The target is a UPF0033 domain-containing protein from Actinomycetes.

Target sequence: MSGADESEVVDARGERCPLPVIRLARRVAERPHLRFVTVLATDPAAAHDVPAWCRMRGHRFVEARAEDGHTAYVVEVVRPSRPAAGP

Starting minibinder: PSAAEAALARLRRRLERFIRRNIRDPGERRRLRRRFDEFVDDFREEGDDDEFIELAEIFLEIMESRYRRQ

Structure prediction before any mutation:
Amino acid sequence: MSGADESEVVDARGERCPLPVIRLARRVAERPHLRFVTVLATDPAAAHDVPAWCRMRGHRFVEARAEDGHTAYVVEVVRPSRPAAGP
Amino acid sequence: PSAAEAALARLRRRLERFIRRNIRDPGERRRLRRRFDEFVDDFREEGDDDEFIELAEIFLEIMESRYRRQ
């Protein structure tokens, strides 16, 4: 019943930017199977920072969803499909 | 010093250049330095040096993107 291994939530509420993006980046690096990550943040600078990070890393910023007491930023993780160097 | 310590020193110099060029308010300067120090304290000891340096670069890139003029 827990088939959401490709999606995770990163709770960064209460943290000052850019820490929400730092936690997002670490989670994406630690979990190579993730396809979607939702970051919960209260610092309004995250509205700039999350899309900026997505552009810098080639991920897709899906949406910002206003929720009770915070904003949820949905990111689709895009991974390289072809290595540049061979084995 | 280790390669990670050298890389961190370079990133601290990059942070100071960014502050000098973009932030006039002394209080804002102190708060940004404190945030970077807190990031280092929280993330430096948690594992891989390469990951830490990559996260530190992201810190700076994000901060710099907020002050981009164009």

All structures and changes in binding described here are computational predictions, not laboratory measurements.

## Variant 1: I58T

I58, on the binder's third helix, rests against target residues I22, W53 and R57. With I58T, predicted affinity is higher, and this variant becomes the incumbent, the design to build on and beat. Threonine keeps the I22 contact, gives up W53 and forms a hydrogen bond with R57. A hydroxyl probably suits that charged neighbour better than plain hydrocarbon does.

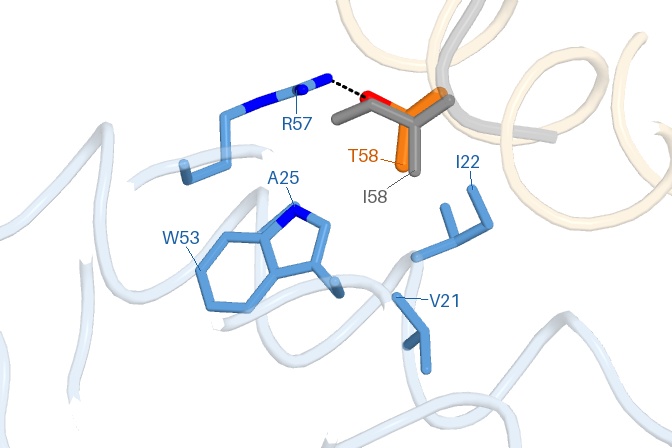
I58T, with the old side chain in gray, the new one in orange and target residues V21, I22, A25, W53 and R57 in blue. These views use one predicted model apiece and draw its polar contacts as dashes; only those that persist from model to model count as bonds in the text.

## Variant 2: R35I and M63I

R35I replaces a helix 2 arginine that lies against target R16 and hydrogen-bonds to the backbone of target C17, while M63I replaces a helix 3 methionine touching target P18. Predicted affinity rises, and both substitutions are kept.

The isoleucines retain the R16 and P18 contacts. The backbone bond goes, but binder E38 gains a salt bridge to R16. Relief of repulsion between the arginines is a plausible cause, though neither substitution is tested alone.

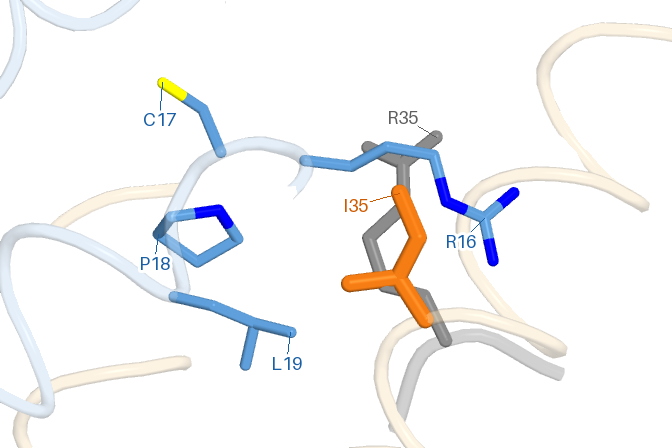
R35I beside target R16, C17, P18 and L19.

## Variant 3: E46Q

E46Q neutralizes a binder loop residue that forms a salt bridge with target R26. Predicted affinity is about the same, so the incumbent stays. Glutamine only grazes R26, which suggests that the bridge contributes little.

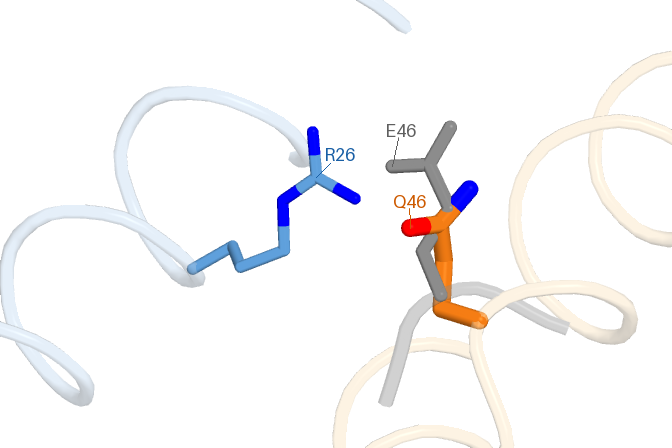
E46Q and target R26.

## Variant 4: E61Q

On helix 3, binder E61 touches target M56 and pairs with the charge of target R57. E61Q leaves predicted affinity essentially unchanged and is not adopted. Glutamine still meets M56 and hydrogen-bonds to R57, so a neutral polar partner appears sufficient.

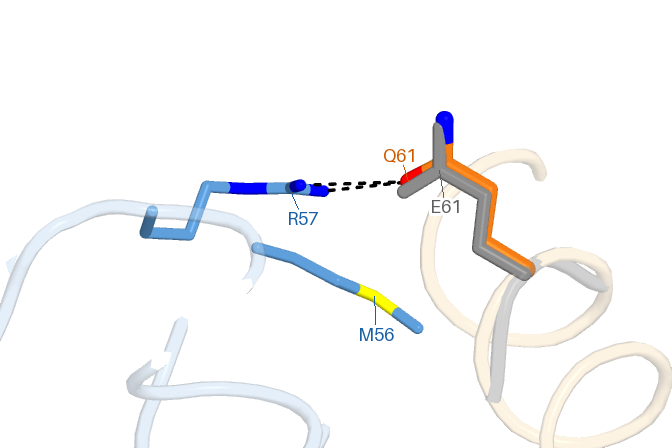
E61Q with target M56 and R57.

## Variant 5: F59L and E61D

F59L removes a helix 3 ring lying against target P18 and I22, and E61D shortens the glutamate that reaches target M56 and R57. The pair gives far lower predicted affinity and is discarded.

Leucine still touches P18 and I22, while aspartate keeps only M56. On the binder's second helix, I35 and E38 lose target R16, and F39 loses target L19. Since E61Q is tolerated, the missing ring is a reasonable suspect, but aspartate's failure to reach R57 may also matter.

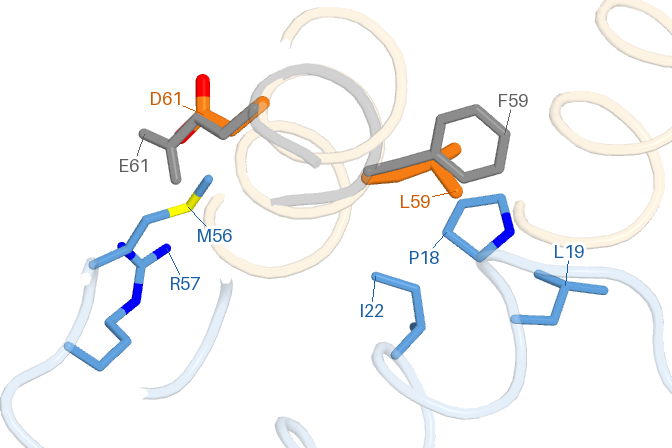
F59L and E61D among target P18, L19, I22, M56 and R57.

## Variant 6: R31N

Binder R31, on helix 2, only brushes target R16. R31N makes no appreciable difference to predicted affinity, and the incumbent stands. Asparagine is similarly peripheral, and a new salt bridge between binder D42 and target R23 brings no evident benefit.

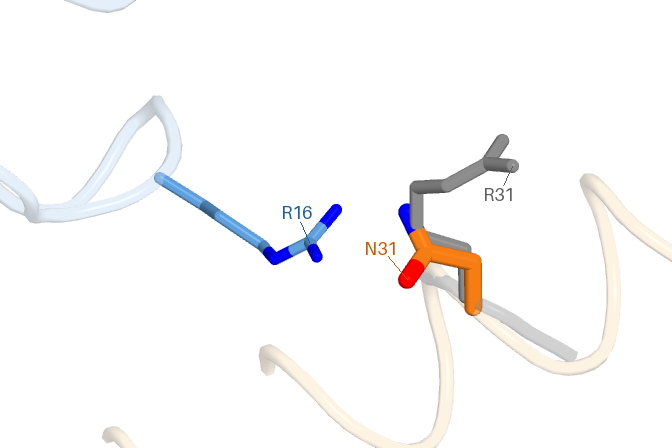
R31N near target R16.

## Variant 7: E38W and R66Y

E38W on helix 2 and R66Y on helix 3 replace the salt-bridge partners of target R16 and D49, respectively. Predicted affinity is lower, so neither is kept.

Tryptophan finds no stable contact, and tyrosine settles against target C17 and A45. Binder E28 and R31 now engage R16, while binder I35, F39 and F43 each lose contacts. The new interactions apparently do not repay these losses and the broken bridges, although the substitutions' effects cannot be separated.

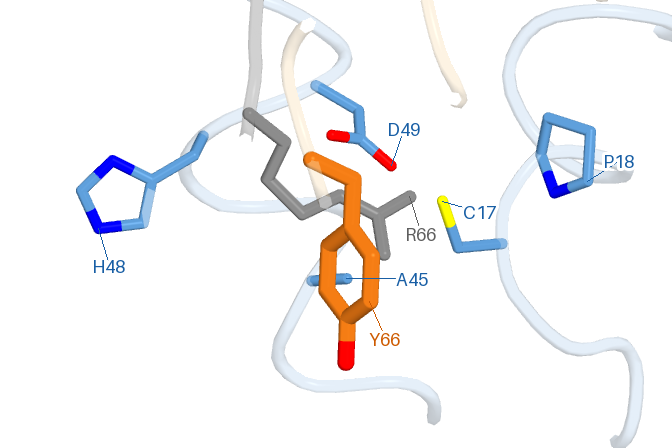
R66Y with target C17, P18, A45, H48 and D49.

## Variant 8: L55V

L55V shortens a helix 3 side chain nestled against target I22, A25 and R26. Predicted affinity falls sharply, and the incumbent keeps its leucine.

Valine reaches only A25, and the binder shifts on the target. Its E28 and R31 take over from I35 and E38 at target R16, and its F39 leaves target L19. Leucine's reach probably helps seat the whole binder; valine is also less favorable in a helix.

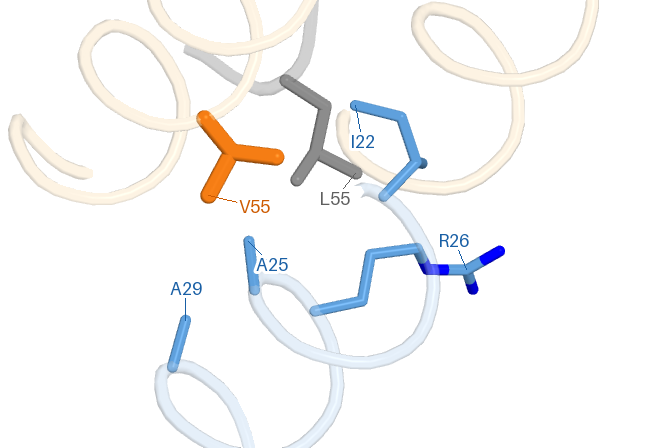
L55V beside target I22, A25, R26 and A29.

## Variant 9: F43W and E46Q

F43W enlarges a helix 2 ring touching target I22, R23 and R26, and E46Q again neutralizes the loop partner of R26. This variant has lower predicted affinity and is set aside.

Tryptophan retains only R26, glutamine hardly reaches it, and binder E38 loses its bridge to target R16. Because E46Q alone has little effect, tryptophan is the likelier cause, perhaps being too bulky to fit against I22.

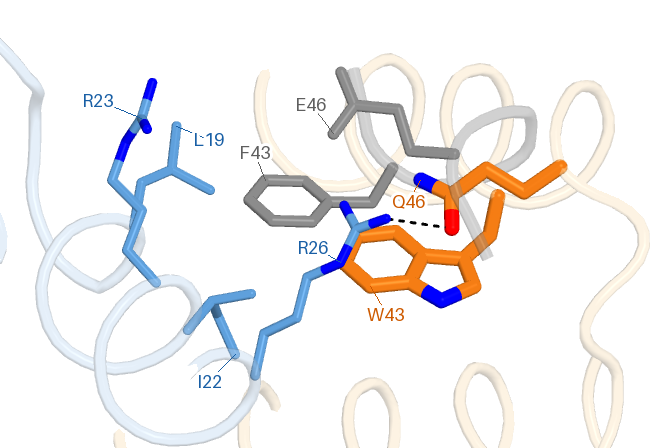
F43W and E46Q with target L19, I22, R23 and R26.

## Variant 10: F43Y and L60V

F43Y adds a hydroxyl to the same ring beside target I22, R23 and R26, while L60V changes a helix 3 residue with no consistent target contact. Predicted affinity is higher, and both join the incumbent.

Tyrosine loses R23 but, unlike tryptophan, holds both I22 and R26. Valine stays off the interface. Binder S65 gains a hydrogen bond to target H48, while binder F39 loses target L19. These mixed changes do not clearly explain the gain or show which substitution supplies it.

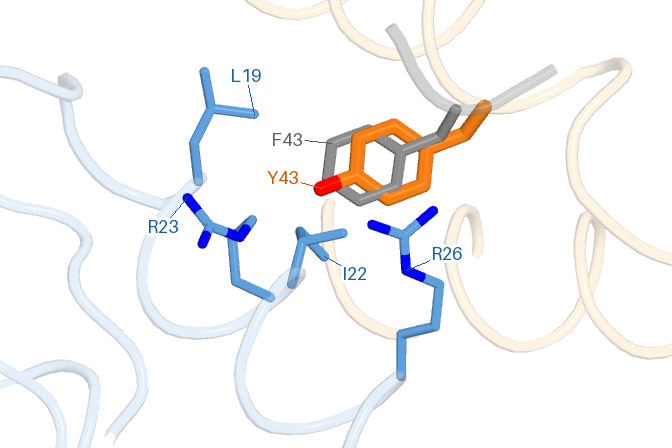
F43Y beside target L19, I22, R23 and R26.

## Variant 11: R69S

R69S changes a loop residue near the binder's C terminus that has no lasting contact with the target. Predicted affinity holds level, and the substitution is not retained. Serine makes no lasting contact either, as expected for a position outside the interface.

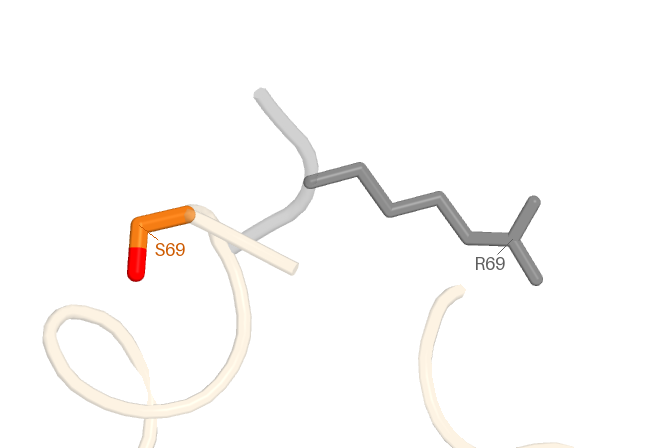
R69S, with the old binder laid onto the new pose and no target residue near enough to draw.

## Variant 12: R34V and E38Y

R34V removes a helix 2 positive charge near target R16, and E38Y replaces a glutamate that, in the current incumbent, only skims R16. Little changes in predicted affinity, so the incumbent remains. Neither new residue engages the target steadily, and binder R31 no longer crowds R16. Any relief of repulsion seems small, or is offset by losing the acid.

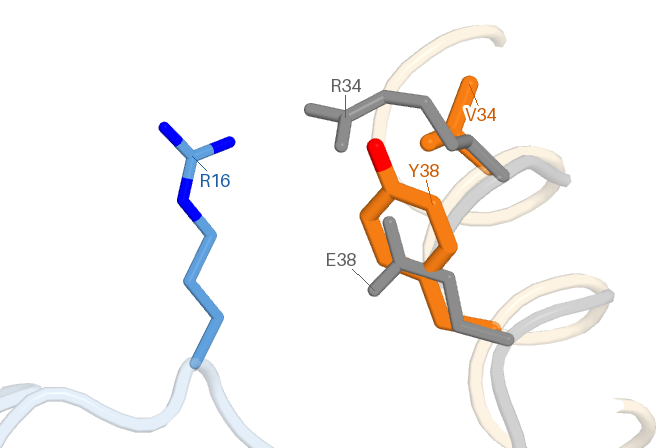
R34V and E38Y near target R16.

## Variant 13: R31P and F59T

R31P replaces a helix 2 arginine now resting against target R16, and F59T replaces the ring over target P18 and I22. Predicted affinity is far lower, and both are rejected.

Proline has no steady contact, and threonine scarcely reaches P18 or I22. Binder S65 loses target H48, and new contacts from binder I35 to target P18 and binder E54 to target R57 fail to compensate. Lost hydrophobic packing is a likely cause, but proline may also disrupt the helix.

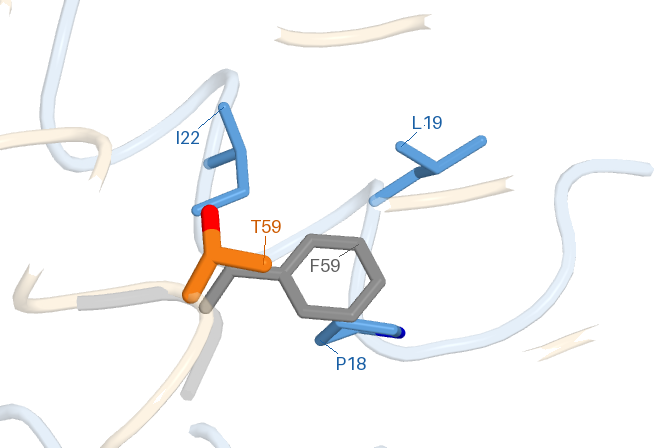
F59T with target P18, L19 and I22.

## Variant 14: E38D and R66H

E38D shortens the glutamate at the fringe of target R16. R66H replaces an arginine that lies along target A45 and H48 and bridges to target D49. Together they lower predicted affinity and are dropped.

Aspartate has no stable partner, and histidine touches target C17 and A45 without the D49 bridge. Binder I35 also loses R16, although binder E54 gains a bridge to target R57. As with R66Y, losing the D49 pairing is a plausible cost.

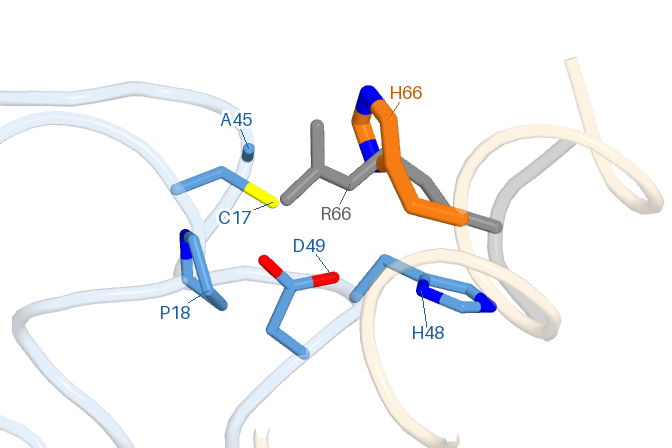
R66H beside target C17, P18, A45, H48 and D49.

## Variant 15: I62V

I62V trims a helix 3 residue surrounded by target P18, V21, D49, A52, W53 and M56. Predicted affinity is comparable to the incumbent's, and isoleucine stays. Valine keeps P18, D49 and M56, apparently enough here, in contrast to its effect at binder position 55.

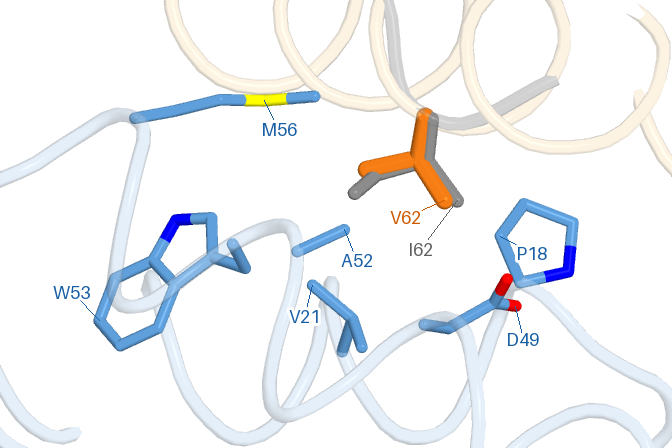
I62V among target P18, V21, D49, A52, W53 and M56.

## Variant 16: R34Q and E38D

R34Q neutralizes the helix 2 arginine near target R16, and E38D shortens the glutamate that grazes it. Predicted affinity scarcely moves, leaving the incumbent in place.

Glutamine makes no steady contact, aspartate bridges to R16, and binder F39 regains target L19, without evident gain. E38D is tolerated here, which points toward R66H as the cause of the previous variant's decline.

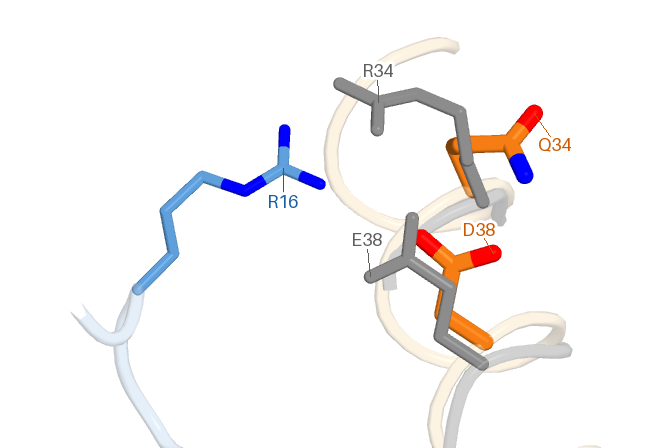
R34Q and E38D near target R16.

## The resulting design

Variant 10 is the best overall. It carries R35I, F43Y, I58T, L60V and M63I, and its predicted affinity is far higher than that of the starting design.

Final sequence: PSAAEAALARLRRRLERFIRRNIRDPGERRRLRRIFDEFVDDYREEGDDDEFIELAETFVEIIESRYRRQ

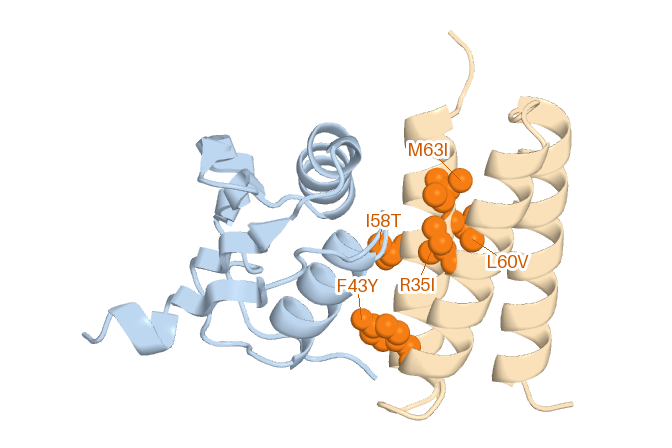
The final complex, with the target in pale blue, the binder in pale orange and side chains that differ from the start as orange spheres.

## What this target wants

The predictions favor a hydrophobic binder face over target P18, I22 and A25. Binder position 55 needs leucine's reach, and position 59 appears to prefer phenylalanine, though it is only changed alongside other residues. Position 43 suits phenylalanine or tyrosine, and position 62 accepts isoleucine or valine. Isoleucines at 35 and 63 are favored as a pair.

Around that face, the predictions favor threonine at binder position 58 and glutamate or glutamine at 61 as polar partners for target R57, and probably arginine at 66 for target D49. Binder positions 31, 34, 38, 46 and 69 tolerate losing their charge. The clearest change to avoid is valine at 55. Variants with smaller residues at 59, tryptophan at 43, tyrosine or histidine at 66, aspartate at 61 or proline at 31 also have lower predicted affinity, although each of those warnings comes from a paired substitution.